Biochemist: How does a nanobody grip helices and loops rich in alanine and threonine, with little charge to pair with? That is the problem at this site on a ferritin-like domain-containing protein from Thermoleophilia.

The target: MAATAEVLATIVNTVGPEKLPNLDGVTKLNIQAAAREELIHYNVLVSDAVGGKAITKKIWVPDEVFASRENLLTTLVVGDQIFINAYLLGLTVFARGGGLTGSRFARYLAEFMGVEAVHRALALQSLGRLGNDRVFMRFAQREQAPGLPSTGQPGFYKITDAVAQLQAAGFGFNAQGATPGAFYEFADVSARTPDDRDLNTRTLS

The starting nanobody: EVQLVESGGGLVQTGDSLRLSCAASGSIAKYTYVAWFRQAPGKQRELVARVYNTDKIEYADFAKVRFTISRDTAKQTVYLQMSSLRPEDTAVYYCAVQRLLIQYWGQGTQVTVSS

The predicted pose of the binder on its target:
Amino acid sequence: MAATAEVLATIVNTVGPEKLPNLDGVTKLNIQAAAREELIHYNVLVSDAVGGKAITKKIWVPDEVFASRENLLTTLVVGDQIFINAYLLGLTVFARGGGLTGSRFARYLAEFMGVEAVHRALALQSLGRLGNDRVFMRFAQREQAPGLPSTGQPGFYKITDAVAQLQAAGFGFNAQGATPGAFYEFADVSARTPDDRDLNTRTLS
Amino acid sequence: EVQLVESGGGLVQTGDSLRLSCAASGSIAKYTYVAWFRQAPGKQRELVARVYNTDKIEYADFAKVRFTISRDTAKQTVYLQMSSLRPEDTAVYYCAVQRLLIQYWGQGTQVTVSS
């Protein structure tokens, strides 16, 4: 599930600046860096060490996402919020599992969550909003069953809630979405995602 | 930011019909969908019905036969016609719209169905 979300994120962050060639330079560079960072997240998740798999690499993206600078940035802010919540849920899963493996995977997801928080803050600033806006609280309110504290219960389905939110927004996963759009193939898009050397070594190292 | 105000809730008996209305402060035509959700006591919020800007309609299984969602874009209003109401339909009903990834919610209207 997480690897599929990173496929979508790589696609949107790569294609957005291509469809909107008159973005201001700072915003364009920040989105292109985000695209590479999402690709790095994907590569970690599907690595032998983690063993994740993408359910699909073919994503339907609504045309409206790319219709304006404001639409793109708004999509990125809310998408990043969804990813922050999903990685926080994953932290609970791995922390409850314990041991060296659980600790390592929890740390990976904590790093990924931190990167998504940076992406969100930069997108907010590009919209003329405070990067430290309290939108994170809305995600926390949606992650858990009402009335129950987060106690590390196994089997929370927050990642599936993230997929459902994206589907309701008109995204499709190896299927046409509910709104006008187009399919994008991860192999095609990731091949043209900006090189990390061009972005001053914006890799996880 | 759109504001949504639900009305038409109340106390009814099993078998009754009820029509919920949701007034929007702006154009609803620009949203990806308009929808009704409900939340029963002690339960999670669940979709009742939604209609997309492509006119595609989705109903929850419990609603497919008994409920009808509609909209009037001239009046900026969303409706939920409920028939053959049952005690398990007792819930707060919420109007919602979505654009891109942002959902906007009303305050909710209580529907109580007595035996």

Structural biologist: All structures and binding effects here are computed and untested by experiment. Numbering is sequential along each chain, with no antibody scheme. Initially, the binder's CDR3 lies against the target's helices, while CDR1 and CDR2 meet the target's A168, A169, A178 and T179. Each candidate is compared with the template, the best design so far.

Biochemist: How do Y to L at position 52 and L to G at position 100 alter the interaction?

Structural biologist: It is predicted to diminish. The binder's Y52, in CDR2, rested on the target's A178, and its L100, in CDR3, on E64, V65, N71 and T74. Both changes remove nonpolar surface, but this candidate has no reliable pose, and their effects cannot be separated.

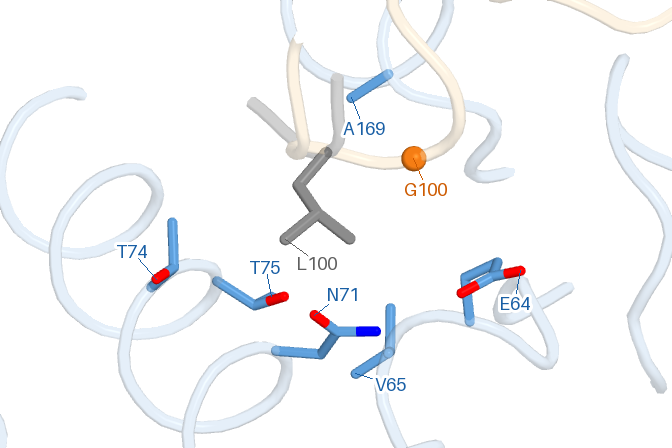
L to G at position 100 near the target's E64, V65 and N71, with the old side chain gray, the new orange and target residues blue. Throughout, dashed lines are the polar contacts of just the one model drawn; the text goes by what most predictions agree on, which may be fewer bonds.

Biochemist: With R to N at position 50, is the binder less sticky?

Structural biologist: Yes, in the prediction. R50, in CDR2, only grazed the target's A168, and the asparagine version cannot be placed confidently. So faint a contact doesn't explain the loss.

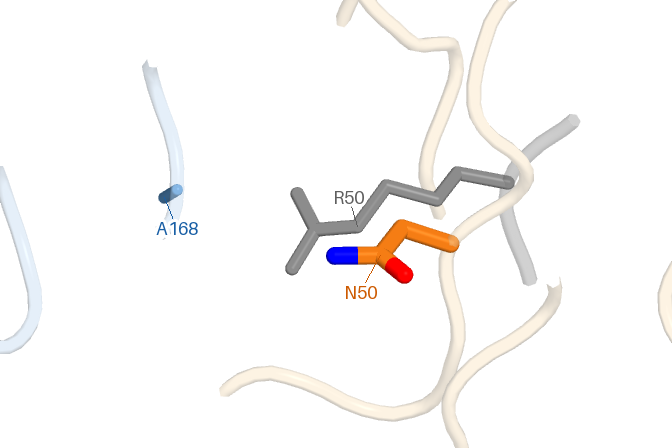
R to N at position 50, with the target's A168.

Biochemist: Do L to W at position 101 and Q to M at position 103 make a better or worse binder?

Structural biologist: A far better one, as modeled, and both enter the template. In CDR3, L101 touched the target's T75, V78 and A169. Tryptophan keeps those, adds T74 and F171, and hydrogen-bonds to T75. A broad ring with a donor NH plausibly suits this partly polar patch. Position 103 has no lasting contact either way, though neither change is isolated.

The pose also shifts. The binder's T32 and N53 gain hydrogen bonds to the target backbone at A168 and A178, respectively, while its Y52 leaves A178, and its L100 and I102 leave T74.

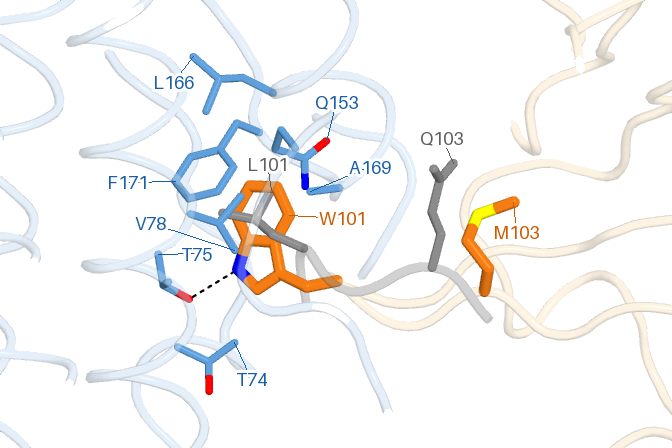
L to W at position 101 and Q to M at position 103, with the target's T74, T75, V78, A169 and F171.

Biochemist: Tighter or looser after Y to K at position 33 and Y to H at position 52?

Structural biologist: Much looser, by prediction, with no dependable pose. Y33, in CDR1, lay on the target's A168, and Y52 brushed A164, Q167 and A168. Lysine's charge may be unwelcome beside alanine, but histidine could contribute too.

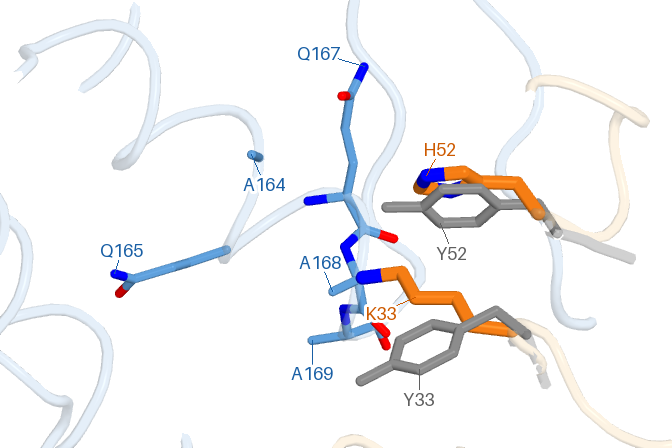
Y to K at position 33 and Y to H at position 52, laid onto the template's pose, near the target's A164, Q167 and A168.

Biochemist: What's the verdict on T to A at position 32?

Structural biologist: Favorable: stronger predicted binding, so it joins the template. In CDR1, T32 hydrogen-bonded to the target's A168 backbone and pressed on A168 and A178. Alanine only skims that region, but the binder's Y52 regains A178. Perhaps a smaller side chain lets its neighbors settle, outweighing the lost bond.

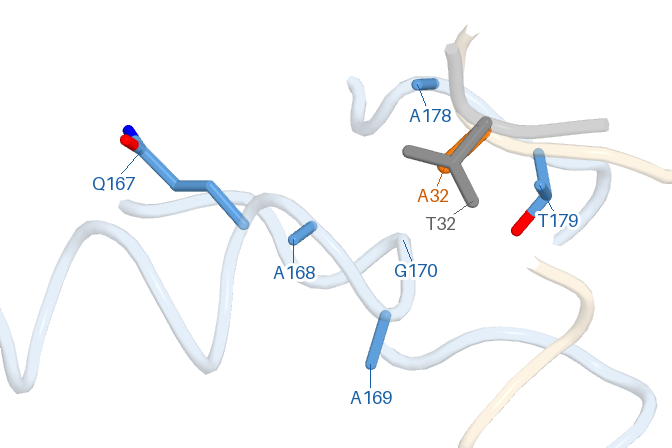
T to A at position 32, with the target's A168, A178 and T179.

Biochemist: What do A to D at position 32 and Y to K at position 52 do to the interaction?

Structural biologist: They greatly diminish it in the model. D32 just brushes the target's A168, and K52 loses tyrosine's contacts with A168 and A178. The binder shifts: its R99 gains hydrogen bonds to A169 and T179, and its I102 meets E70, but its Y33, N53 and T54 lose their hold on A168 or A178. Charges probably suit these alanines poorly.

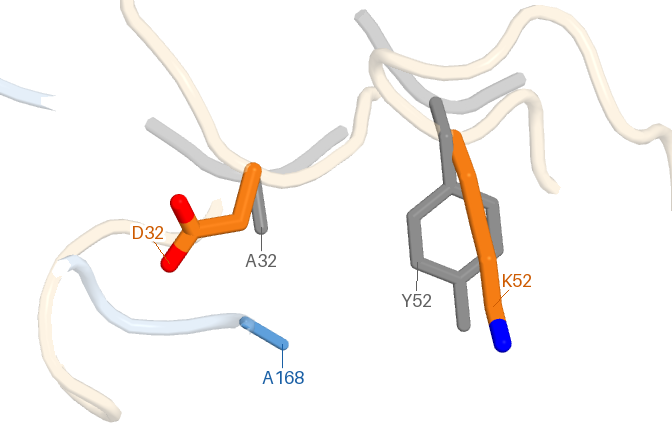
A to D at position 32 and Y to K at position 52, with the old binder laid onto the new pose, near the target's A168.

Biochemist: Does stickiness drop with Y to S at position 33 and W to L at position 101?

Structural biologist: Yes, it is expected to drop sharply. Serine scarcely reaches the target's A168. Leucine touches V78, L166, A169 and F171 but loses T74 and T75, hydrogen bond included. The pose moves, and the binder's N53, K56 and Q98 lose hydrogen bonds too, while its R50 and I102 gain packing. Either missing ring could matter.

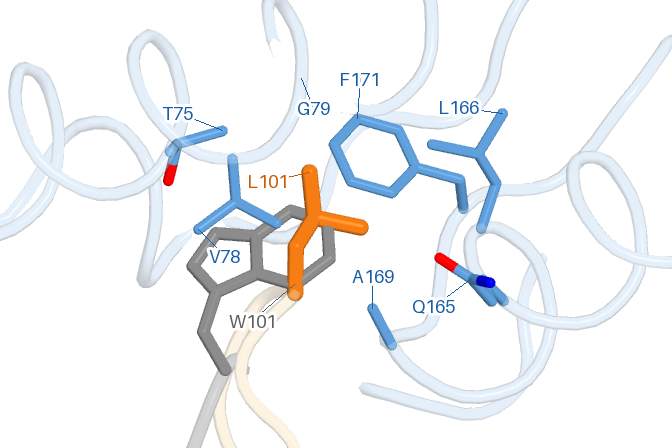
W to L at position 101, with the target's T75, V78, L166, A169 and F171.

Biochemist: Better or worse with Y to H at position 31 and W to I at position 101?

Structural biologist: Far worse, as computed, and no trustworthy pose emerges. Y31, in CDR1, only grazed the target's A178 and T179. I suspect the isoleucine, which lacks tryptophan's reach and its donor for the target's T75, but the changes are confounded.

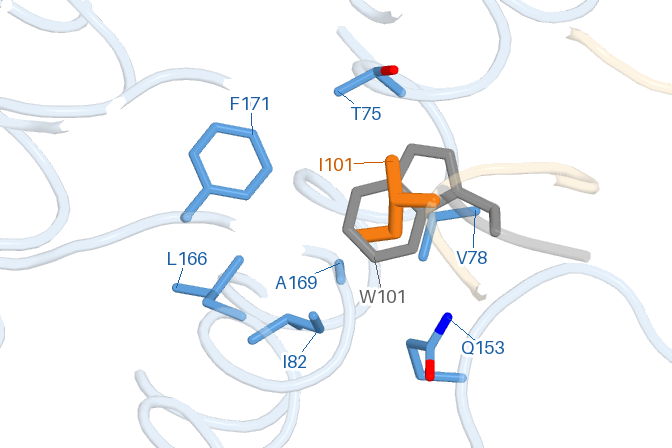
W to I at position 101, with the target's T75, V78, A169 and F171.

Biochemist: Tighter or looser with Y to W at both positions 31 and 33?

Structural biologist: Much looser is the prediction, with the placement uncertain. The tyrosines sat by the target's A178 and T179, and on A168, respectively. Larger rings may not fit there.

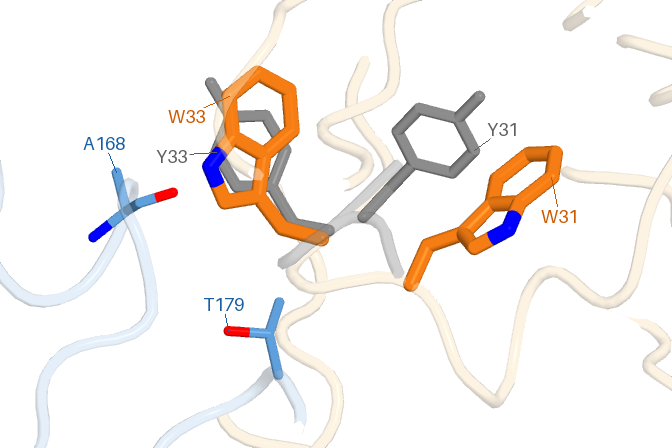
Y to W at positions 31 and 33, laid onto the template's pose, near the target's A168 and T179.

Biochemist: And the verdict on Y to F at position 52 with R to H at position 99?

Structural biologist: Unfavorable: weaker predicted binding. Phenylalanine, lacking the hydroxyl, keeps the target's A168 but loses A178. In CDR3, histidine still touches the target's E64 but without arginine's salt bridge. The binder's Q98 also loses its hydrogen bond to the A168 backbone.

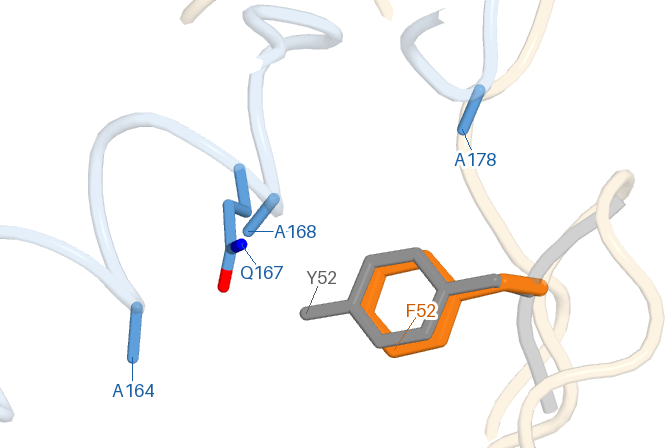
Y to F at position 52, with the target's A164, Q167, A168 and A178.

Biochemist: How does the interaction respond to Y to L at position 52 and Q to E at position 98?

Structural biologist: It is predicted to weaken greatly, leaving no credible pose. Leucine removes the ring that covered the target's A168 and A178. Q98, in CDR3, bonded to the A168 backbone, probably as a donor, a role charged glutamate cannot fill.

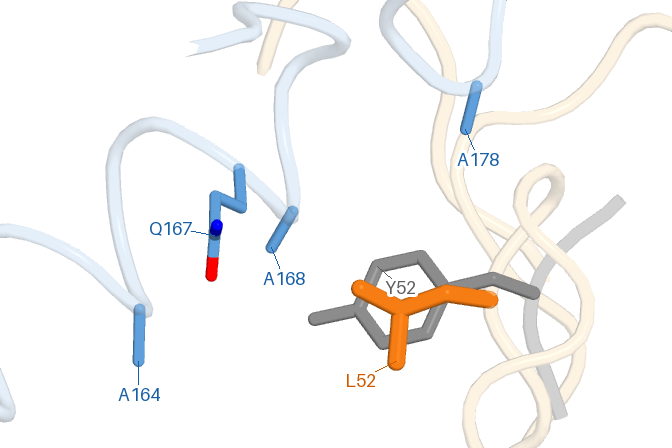
Y to L at position 52, laid onto the template's pose, near the target's A168 and A178.

Biochemist: Is it less sticky with A to L at position 32 and N to H at position 53?

Structural biologist: Yes, far less in the model, which finds no firm placement. Leucine may crowd the space alanine left, and histidine may not reproduce the hydrogen bond from N53, in CDR2, to the target's A178 backbone.

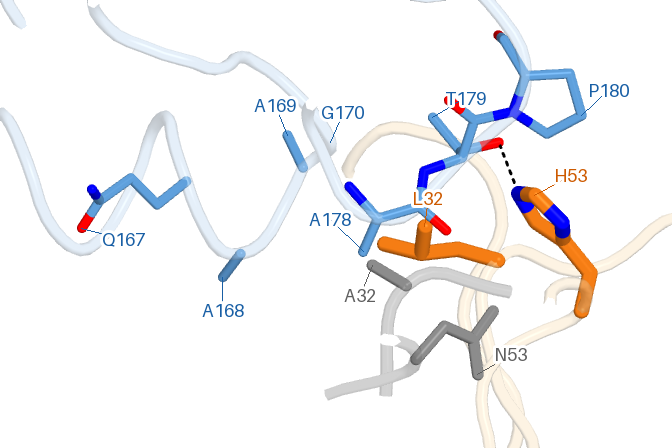
A to L at position 32 and N to H at position 53, with the target's A168, A178 and T179.

Biochemist: A better or worse binder from Y to P at position 33 and R to T at position 99?

Structural biologist: A much worse one, by prediction, with the pose unresolved. Proline removes the aromatic ring from the target's A168 and may distort CDR1, while threonine cannot form a salt bridge with E64.

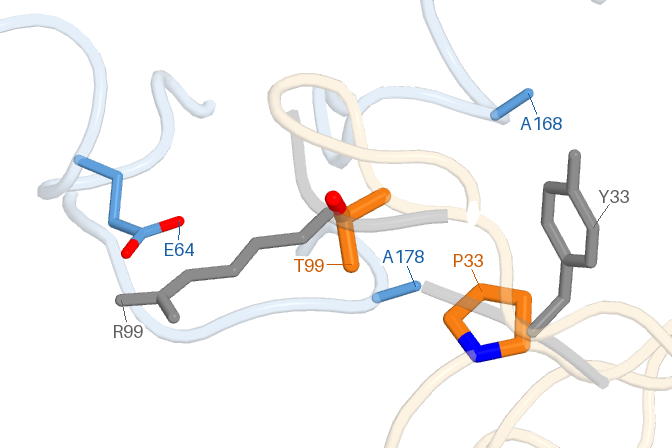
Y to P at position 33 and R to T at position 99, laid onto the template's pose, near the target's E64 and A168.

Biochemist: Tighter or looser after L to T at position 100?

Structural biologist: Far looser, as modeled, and the pose becomes uncertain. Leucine nestled against the target's E64, V65 and N71. Threonine is shorter and more polar, so it probably fills that space poorly.

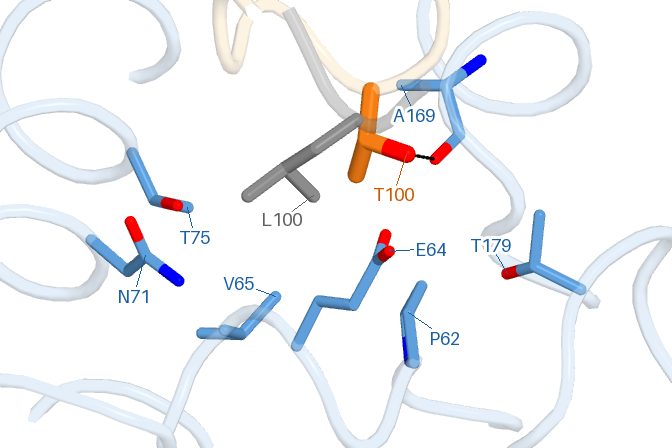
L to T at position 100, with the target's E64, V65 and N71.

Biochemist: What's the verdict on A to K at position 29 with L to V at position 100?

Structural biologist: Very unfavorable for predicted binding, with no convincing pose. A29, in CDR1, skimmed the target's A178, T179 and P180. Valine is nonpolar but short like threonine, hinting that leucine's reach matters, though the lysine could be responsible.

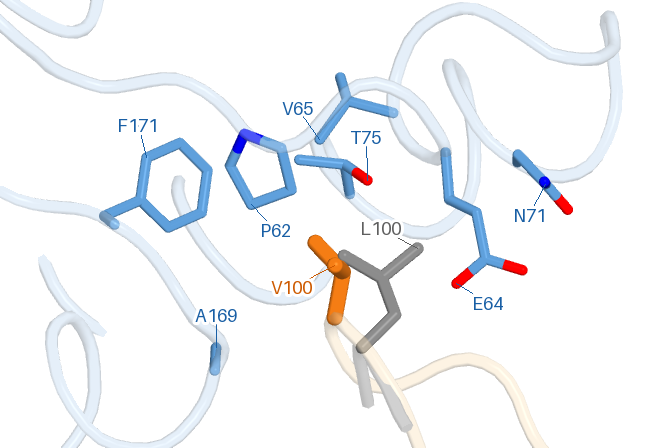
L to V at position 100, with the target's E64, V65 and N71.

Biochemist: How do A to G at position 29 and Q to R at position 98 affect the interaction?

Structural biologist: The computed interaction is greatly diminished. Glycine gives up alanine's light contacts, and arginine lies on the target's A168 without glutamine's backbone hydrogen bond. The binder's Y52 also loses packing on A178, and its R99 on E64. Donor geometry may matter at position 98, or glycine may loosen CDR1.

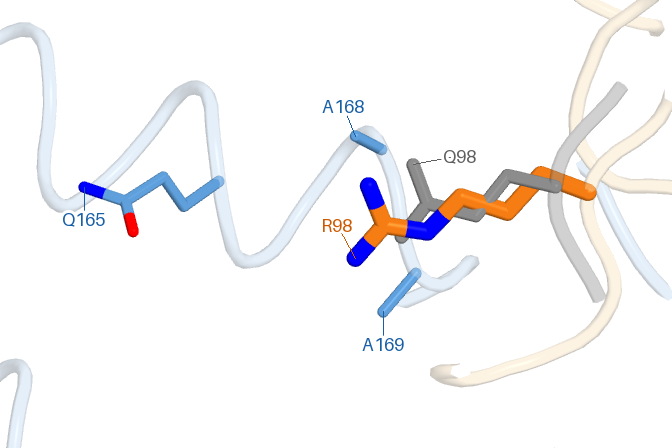
Q to R at position 98, with the target's Q165, A168 and A169.

Biochemist: Does A to I at position 29 make it less sticky?

Structural biologist: Yes, much less by prediction, with no reliable pose. Alanine's faint contacts with the target don't explain that. Since lysine and glycine also appeared in weaker candidates, CDR1's own shape may be involved.

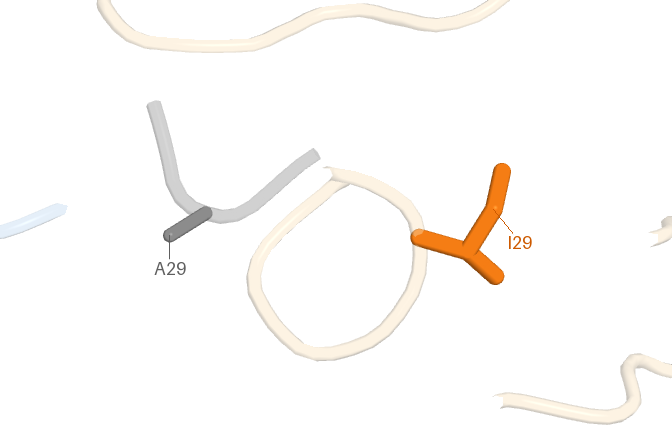
A to I at position 29, laid onto the template's pose, with no target residue close enough to draw.

Biochemist: Better or worse with R to H at position 99 alone?

Structural biologist: Far worse in the prediction. Histidine, shorter and mostly neutral, touches the target's E64 without the salt bridge, and the binder's Q98 again loses its bond to A168. The loss was milder alongside F52, which the contacts don't explain.

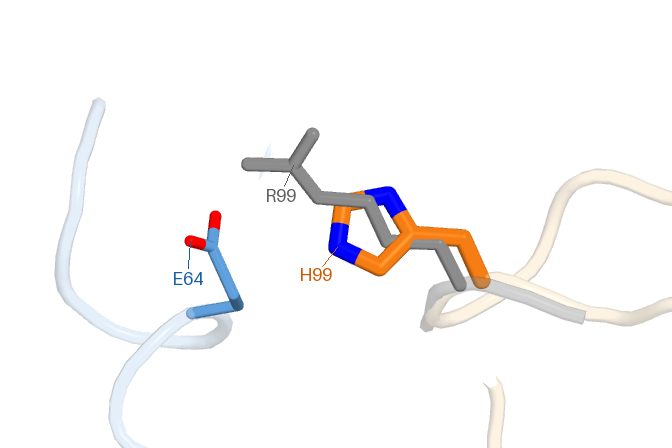
R to H at position 99, with the target's E64.

Biochemist: Which design comes out best overall?

Structural biologist: The template carrying A32, W101 and M103. It has a confidently modeled interface and is predicted to bind far better than the start.

Its sequence: EVQLVESGGGLVQTGDSLRLSCAASGSIAKYAYVAWFRQAPGKQRELVARVYNTDKIEYADFAKVRFTISRDTAKQTVYLQMSSLRPEDTAVYYCAVQRLWIMYWGQGTQVTVSS

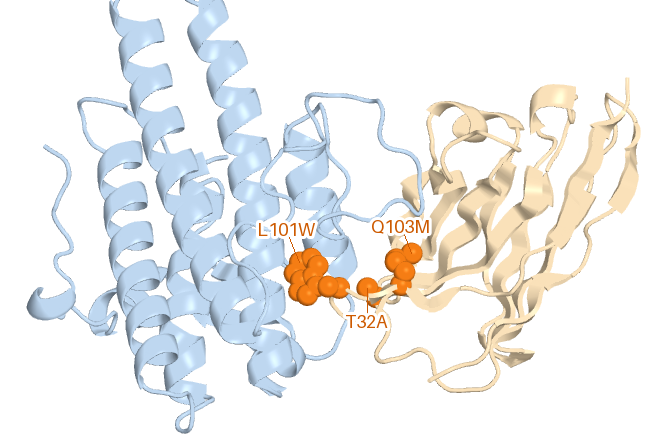
The whole final complex, with the target pale blue, the binder pale orange and the side chains that differ from the start as orange spheres.

Biochemist: So what does this target want from a binder?

Structural biologist: The predictions favor a CDR3 with tryptophan at 101 across the target's T74, T75, V78, A169 and F171, leucine at 100 against V65, arginine at 99 pairing with E64, and glutamine at 98 bonding to the A168 backbone. Around the target's A168 and A178, they favor tyrosines at binder positions 33 and 52, a backbone-bonding asparagine at 53, and small alanines at 29 and 32. The binder's T54, K56 and framework Q44 add contacts with A178, Q167 and Q144, respectively.

They argue against shortening binder residues 99 to 101, replacing R50, or adding bulk or charge beside the target's alanines, though much of that evidence comes from paired changes.